The target is the bacterial ribonuclease P protein component.

Target sequence: MRLPRERRIRASADFQRLRSQGSRLDCGPFLLNIGPAEVGAEVEPARFAVVVAKKAIPLAVNRNRAKRLARELFQTDPEALPAGWEVVLIARPSLLRKPLKDLRRIYAVAVAGALAKASKQAE

Starting nanobody, numbered sequentially along the chain: QLQLVESGGGLVQAGGSMRLSCAASGSWRGYIVGWHRQAPGKQRELVAAIVRTVTYYDDSVKGRFTISRDNTKNTVYLQMNSLKVEDTAVYYCARLDASGGRVYNYWGQGTQVTVSS

Backbone model:
């Protein structure tokens, strides 16, 4: 299932900015890069992308399954990531070996932790 | 314009309990909401936060404080049990927002909690 266009991170500059300037979290089955949207952008809903590298997951059928699982994490609670925020999920092979229930819990805790850290540091 | 209003503070003896409330003029849905506190002469610190069903607590309050929310009332709560004198502070609720590549909190006015020995 595809996310609406306004929920997708599409520009190469946005990926690079988030990777370099956002919070980076190693969650085990995946990595998350999380951060605020670019200056001047009014991103009403939160945006996300999933990265599934061929080097990490060689078989296309497994990459497609990883993409579907990752999108399911976002779609379970798309409001868990506040407006004005962006996230990139980088899938690891172990993502395919975890039950969706566990992936949802890991994702939710990681997002909340990143936002709590941002809240501590915010003015 | 978002407005946050804290209530429920006051004087309580050590070992006692108190519940703080934070009512918002807008929705909490999809936002992280936190309770911060500022003791005299100290910096404001995050005490507890919630996004949807996932919670965070500072180590100093784990097991004693519980954050929760009621989305139908746009209200967030902080249940404080086993209160200590060192919990004395002004407590602020906050909603974390992001805009223009920056993150910032919208703050309420604060409610005083005083724990006497």
């Amino acid at each position: 299932m595809r996310l609406p266009r306004e929920r997708r991170i599409r520009a190469s500059a946005d990926f690079q900015r988030l990777r370099s300037q956002g919070s980076r979290l190693d969650c085990g089955p995946f990595l998350l890069n999380i951060g605020p949207a670019e200056v001047g952008a009014e991103v009403e809903p939160a945006r996300f992308a999933v990265v599934v590298a061929k080097k990490a997951i060689p078989l296309a059928v497994n990459r497609n399954r990883a993409k579907r699982l990752a999108r399911e994490l976002f779609q379970t609670d798309p409001e868990a990531l506040p407006a004005g925020w962006e996230v990139v999920l980088i899938a690891r092979p172990s993502l395919l070996r975890k039950p969706l229930k566990d992936l949802r819990r890991i994702y939710a805790v990681a997002v909340a932790g990143a936002l709590a850290k941002a809240s501590k540091q915010a003015e | 314009q978002l407005q946050l209003v804290e209530s429920g503070g006051g004087l309580v003896q050590a070992g006692g309990s108190m519940r703080l409330s934070c009512a918002a003029s807008g929705s909490w849905r999809g936002y992280i909401v936190g309770w911060h506190r500022q003791a005299p002469g100290k910096q404001r610190e995050l005490v507890a936060a919630i996004v949807r069903t996932v919670t965070y607590y500072d180590d100093s309050v784990k097991g004693r404080f519980t954050i929760s929310r009621d989305n139908t009332k746009n209200t967030v709560y902080l249940q404080m049990n086993s209160l200590k004198v060192e919990d004395t502070a002004v407590y602020y609720c906050a909603r974390l927002d992001a805009s223009g590549g920056r993150v910032y909190n919208y703050w309420g006015q604060g409610t005083q909690v005083t724990v006497s020995s």

All structures here are predicted, and every statement about binding is computed from their interfaces rather than measured.

Replacing the nanobody's Gly30 with Val, in CDR1, is predicted to impair binding severely. The glycine only grazes target Glu79, Leu81, Pro82 and Ala83, and with valine the nanobody has no reliable placement. The site may lack room for a branched side chain, or the loop may need a backbone shape that favors glycine. The starting sequence remains the working design.

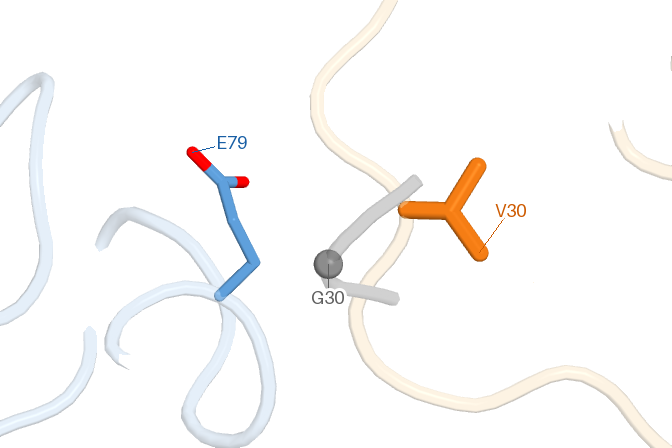
Gly30 to Val near target Glu79, overlaid on the working design's pose, with the old residue gray, the new one orange and the target's residues blue. Each close-up shows one of several predicted models, with close polar atoms joined by dashes; the discussion ignores those that don't recur across predictions.

A variant combining Tyr31 to Thr, Arg52 to Glu and Asn105 to Ile ranks far worse. In the working design, CDR1 Tyr31 rests on target Pro82, CDR2 Arg52 forms a salt bridge with target Asp77, and CDR3 Asn105 hydrogen-bonds to target Ser119 and Glu123. The variant yields no dependable complex. Charge repulsion and lost hydrogen bonds are plausible causes, but the replacements cannot be judged separately.

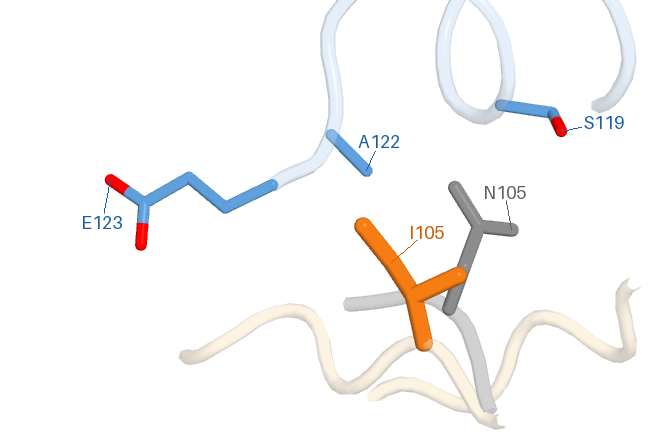
Asn105 to Ile, overlaid on the working design's pose, with target Ser119, Ala122 and Glu123.

Ile32 to Leu, in CDR1, is predicted to improve binding. Both side chains lie against Leu115 and Ala116 on a target helix, so the contacts alone do not explain the gain. Leucine branches farther from the backbone and may fit this nonpolar surface more comfortably. Leu32 enters the working design.

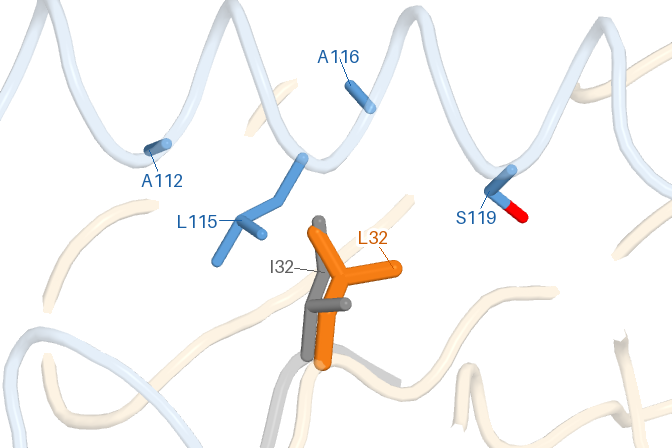
Ile32 to Leu, with target Ala112, Leu115, Ala116 and Ser119.

With Val54 to Tyr and Leu96 to Val, the nanobody is predicted to bind much more weakly. CDR2 Val54 touches target Ala108 and Ala112, whereas tyrosine keeps only Ala108. CDR3 Leu96 spans target Trp85, Leu115, Ala118 and Ser119, whereas the shorter valine reaches only Ser119. Thinner hydrophobic packing probably outweighs new CDR3 contacts with target Ala122 and Glu123, though either replacement could dominate.

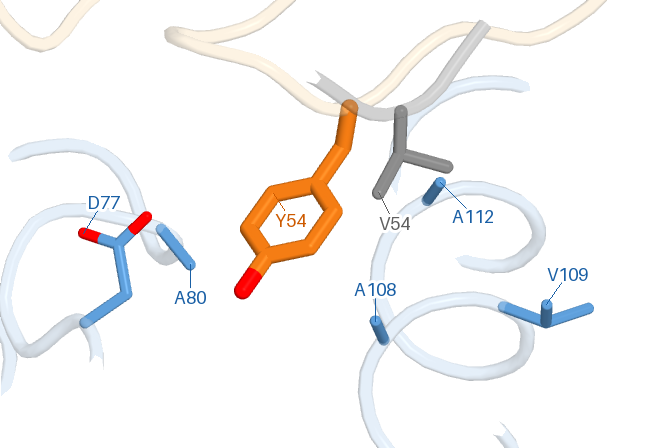
Val54 to Tyr, with target Asp77, Ala80, Ala108, Val109 and Ala112.

Gly101 to Leu, in CDR3, leaves predicted binding about the same. The backbone hydrogen bond to target Ala37 persists, and the new side chain lies against target Arg17, Ala37 and Glu38. These largely charged surroundings may offer leucine little hydrophobic reward. The working design keeps glycine.

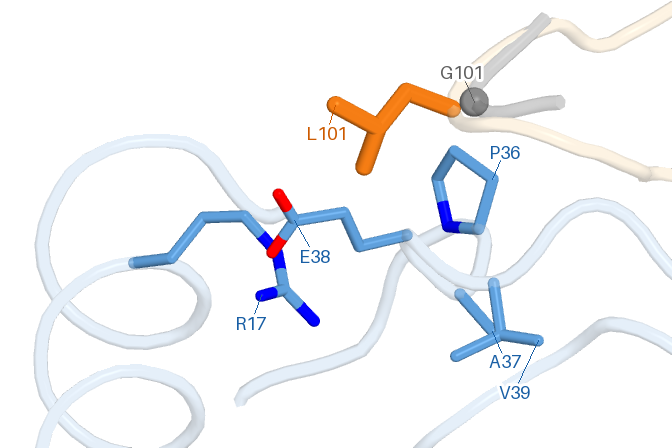
Gly101 to Leu, with target Arg17 and Pro36 through Val39.

For Ala98 to Gly, also in CDR3, the predicted effect is negative. Alanine sits against target Gly84 and Trp85, while glycine only brushes that patch. The salt bridge between binder Arg29 and target Glu79 also disappears. Removing the methyl group probably costs packing and loosens the loop, with nothing gained in return.

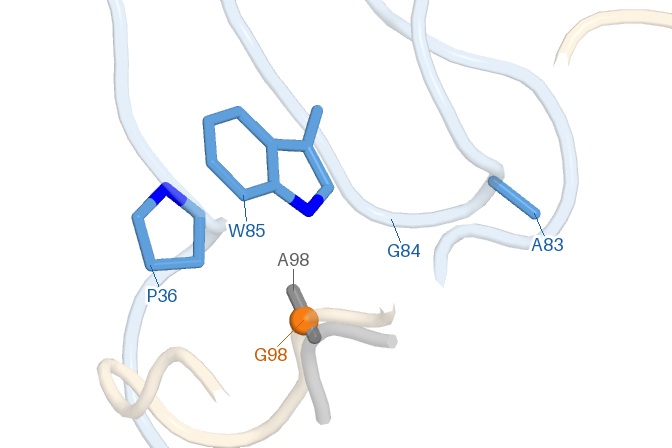
Ala98 to Gly, with target Pro36, Ala83, Gly84 and Trp85.

Pairing Ala98 to Gly with Val103 to Ala gives a variant that ranks about level with the working design. In CDR3, Ala103 keeps valine's contact with target Trp85 but loses Pro36. Gly98 trades its packing for a backbone hydrogen bond to target Ala41, and binder Gly100 gains another to target Glu38. The smaller residue at 103 seems to offset the glycine's cost, perhaps by letting the loop settle differently. Neither replacement is kept.

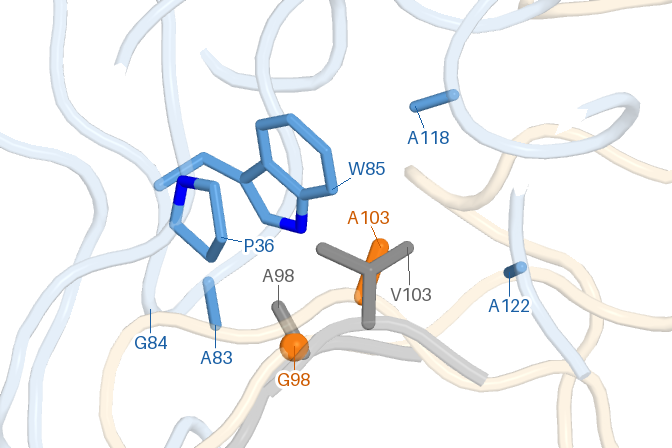
Ala98 to Gly and Val103 to Ala, with target Pro36, Gly84, Trp85, Ala118 and Ala122.

Predicted binding hardly changes with Leu32 to Gln, Val51 to Gln and Arg52 to Val. Both glutamines preserve the earlier packing on the target helix and add hydrogen bonds to the target backbone, Gln32 at Ala112 and Ala116 and CDR2 Gln51 at Glu79 and Ala80. Val52 touches target Glu79 but cannot form arginine's salt bridge to Asp77. Gains and losses may cancel, including the cost of burying polar groups, and the working design stays as it is.

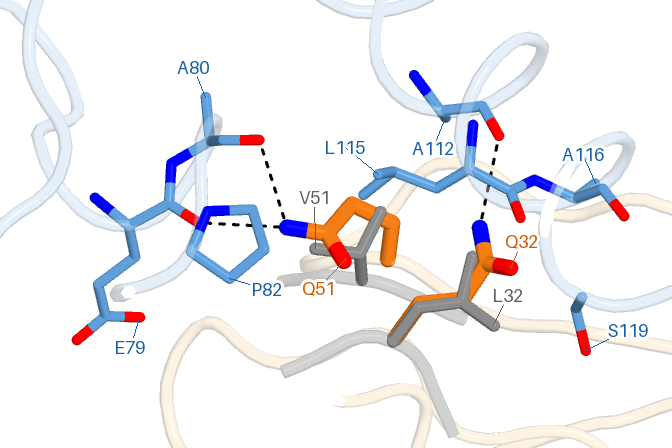
Val51 to Gln and Leu32 to Gln, with target Glu79, Ala80, Ala112, Leu115 and Ala116.

Val51 to Tyr together with Asn105 to Phe is predicted to diminish binding. Tyr51 keeps valine's contacts with target Ala112 and Leu115, adds Val111, and hydrogen-bonds to the target backbone at Glu79 and Ala80. Phe105 leans on target Ser119 and Ala122 but gives up asparagine's hydrogen bonds. In the nanobody framework, His36 loses its bond to target Ser119, and Leu46 leaves target Ala116 and Lys120. The losses around Ser119 suggest that Phe105 is the liability, although this pair does not isolate it.

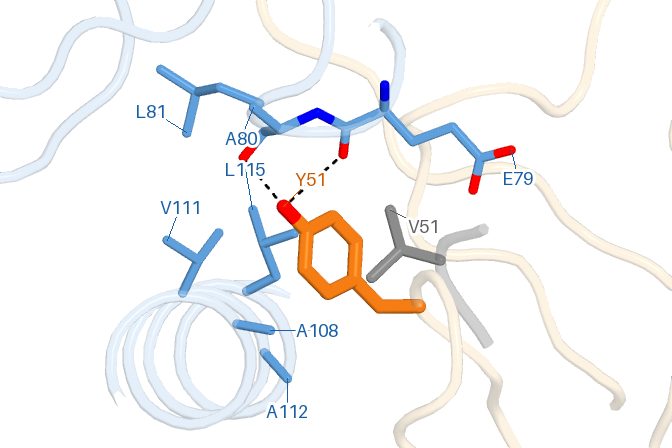
Val51 to Tyr, with target Glu79, Ala80, Val111, Ala112 and Leu115.

The variant carrying Val51 to Phe and Tyr56 to Glu, both in CDR2, is predicted to bind more tightly. Phe51 extends valine's contacts with target Ala112 and Leu115 to Pro82 and Val111. Tyr56 lies against target Ala116 and Lys120 and hydrogen-bonds to that lysine, whereas Glu56 bonds to the backbone of target Gly113. Binder Leu96 loses touch with target Trp85. Fuller coverage of the hydrophobic patch may help, but the gain belongs to the pair, and both join the working design.

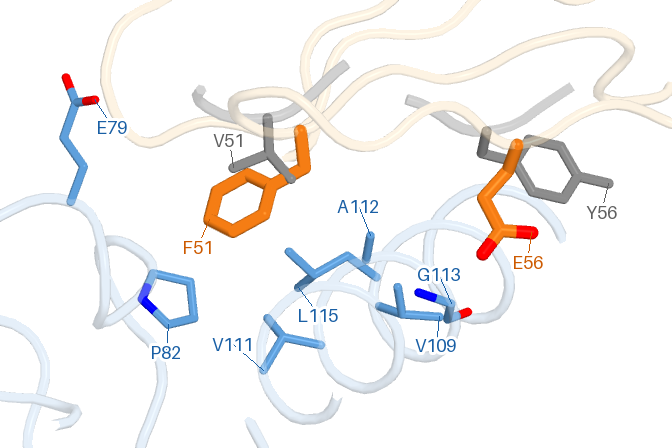
Val51 to Phe and Tyr56 to Glu, with target Pro82, Val111, Ala112, Gly113 and Leu115.

Changing Arg29 to Tyr, Gly30 to Glu and Leu32 to Tyr in CDR1 has a strongly negative predicted effect. No trustworthy pose emerges, so only the old contacts offer clues. Tyr29 cannot reproduce the salt bridge to target Glu79, Glu30 would bring a like charge near that residue, and Tyr32 may be too bulky for leucine's place on target Leu115 and Ala116. Any of these could contribute.

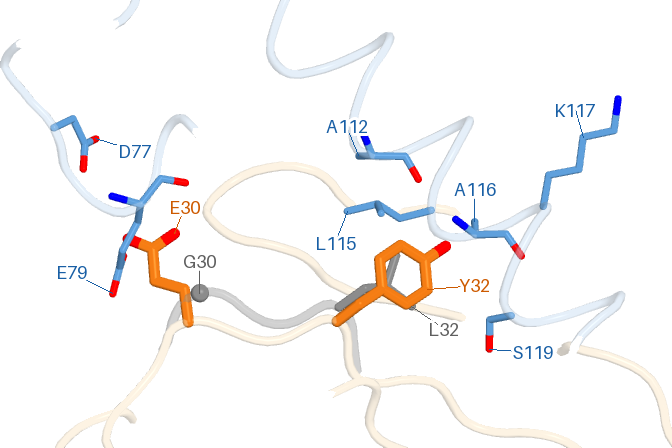
Leu32 to Tyr and Gly30 to Glu, overlaid on the working design's pose, with target Asp77, Glu79, Leu115 and Ala116.

Tyr31 to Val with Asn105 to Tyr ranks far worse. In the working design, Tyr31 now rests on target Ala83, and Asn105 hydrogen-bonds to target Ser119 and Glu123. The variant's placement is too uncertain to assign new contacts or to say which change matters more.

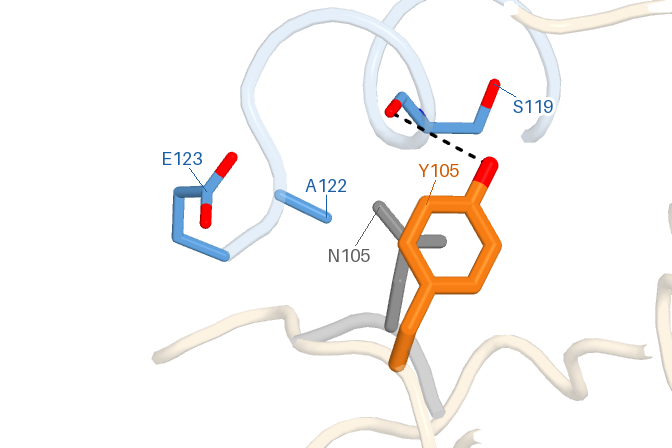
Asn105 to Tyr, with target Ser119, Ala122 and Glu123.

Together, Trp28 to Ile, Phe51 to Leu and Arg52 to Ser are predicted to boost binding. Position 28 in CDR1 makes no lasting target contact with either side chain. Leu51 retains target Pro82, Val111 and Ala112 but loses Leu115. Ser52 gives up the salt bridge to target Asp77 and stays against Glu79. That glutamate gains a hydrogen bond from the backbone of binder Gly30 and a salt bridge with framework Arg69. Smaller side chains may let the nanobody settle around it, though no single replacement can take the credit. All three are carried forward.

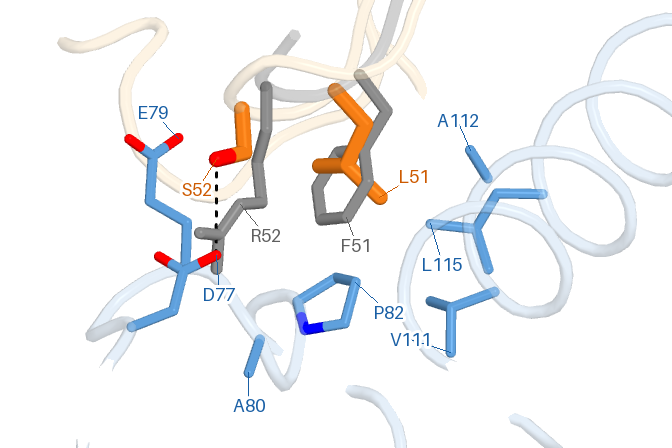
Phe51 to Leu and Arg52 to Ser, with target Asp77, Glu79, Pro82, Val111, Ala112 and Leu115.

The predicted effect of Ser99 to Gln plus Asn105 to His, both in CDR3, is roughly neutral. Ser99 skims target Gly40 and Ala41, while glutamine lies against Ala41 and Glu42. His105 keeps a hydrogen bond to target Ser119, touches Ala122 and bonds to the backbone of Glu123. Losses elsewhere, including binder Glu56's bond to target Gly113 and binder Leu96's contact with target Ala118, may balance these additions. Neither replacement is adopted.

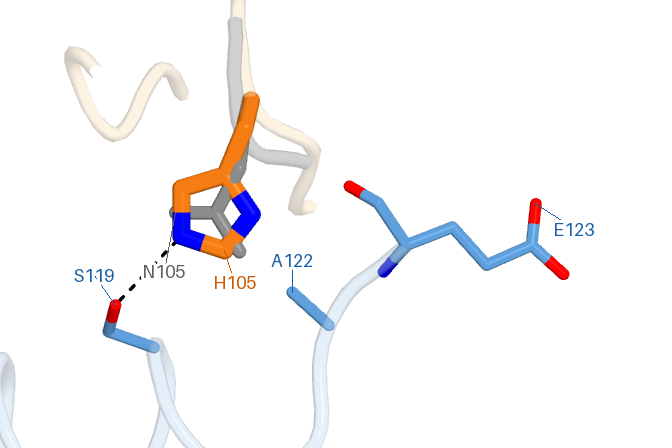
Asn105 to His, with target Ser119, Ala122 and Glu123.

Tyr104 to Arg with Asn105 to His ranks about the same as the working design. CDR3 position 104 stays at the fringe of the interface near target Ala122, and arginine forms no salt bridge with nearby Glu123. His105 again bonds to target Ser119 and Glu123, which suggests that histidine is an acceptable substitute. The working design is unchanged.

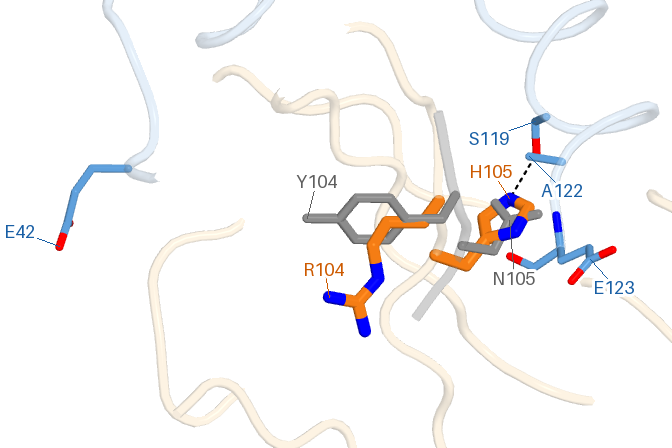
Asn105 to His and Tyr104 to Arg, with target Glu42, Ser119, Ala122 and Glu123.

On its own, Asn105 to Tyr is predicted to impair binding greatly. Tyrosine still hydrogen-bonds to target Ser119 and touches Ala122, but the bond to the serine's backbone is gone. Binder His36 also loses its bond to Ser119, and binder Leu32 and Leu46 lose contact with target Ala116. The large ring probably pushes neighboring binder residues off the helix, consistent with the similar losses in the Phe105 variant.

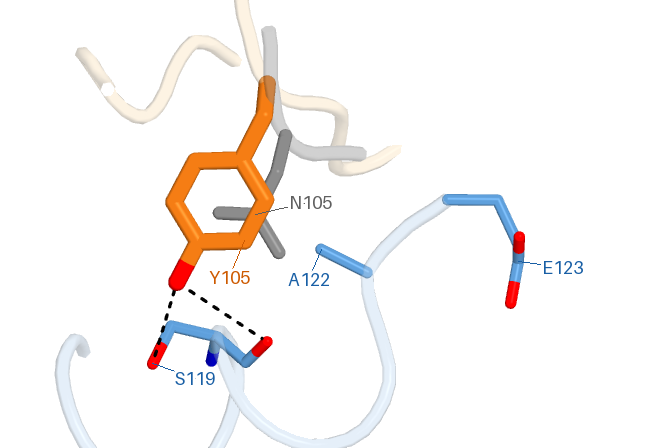
Asn105 to Tyr, with target Ser119, Ala122 and Glu123.

The best design overall ranks far better than the start and carries Trp28 to Ile, Ile32 to Leu, Val51 to Leu, Arg52 to Ser and Tyr56 to Glu.

Final sequence: QLQLVESGGGLVQAGGSMRLSCAASGSIRGYLVGWHRQAPGKQRELVAAILSTVTEYDDSVKGRFTISRDNTKNTVYLQMNSLKVEDTAVYYCARLDASGGRVYNYWGQGTQVTVSS

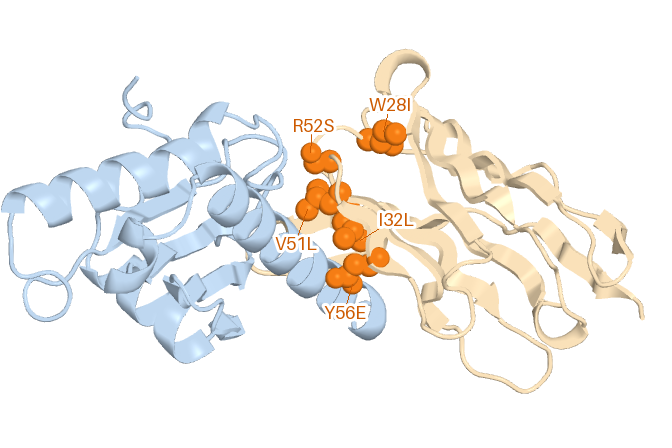
The whole final complex, with the target pale blue, the nanobody pale orange and the side chains that differ from the start as orange spheres.

The predictions favor a binder that covers the target helix from Ala108 to Lys120 with medium-sized nonpolar side chains: leucine at 32, 46, 51 and 96, and valine at 54. Phenylalanine also appears to suit position 51. Beside the helix, binder Ala98 and Val103 cover target Pro36 and Trp85, Tyr31 rests on target Ala83, and the backbone at 101 bonds to target Ala37.

Polar contacts flank this core in the favored design. Target Glu79 is held by binder Arg29, Arg69 and the Gly30 backbone, with a small serine alongside at 52, while a salt bridge to target Asp77 appears dispensable. Binder Glu56 bonds to target Gly113. Target Ser119 is met by binder His36 and a compact hydrogen-bonding residue at 105, either asparagine or histidine.

The predictions most clearly disfavor valine at 30, tyrosine at 105, and glycine at 98 while Val103 remains. Combined replacements also argue, less directly, against large hydrophobic residues at 105, shrinking Tyr31, crowding CDR1 with bulky or acidic side chains, and enlarging Val54 while shortening Leu96.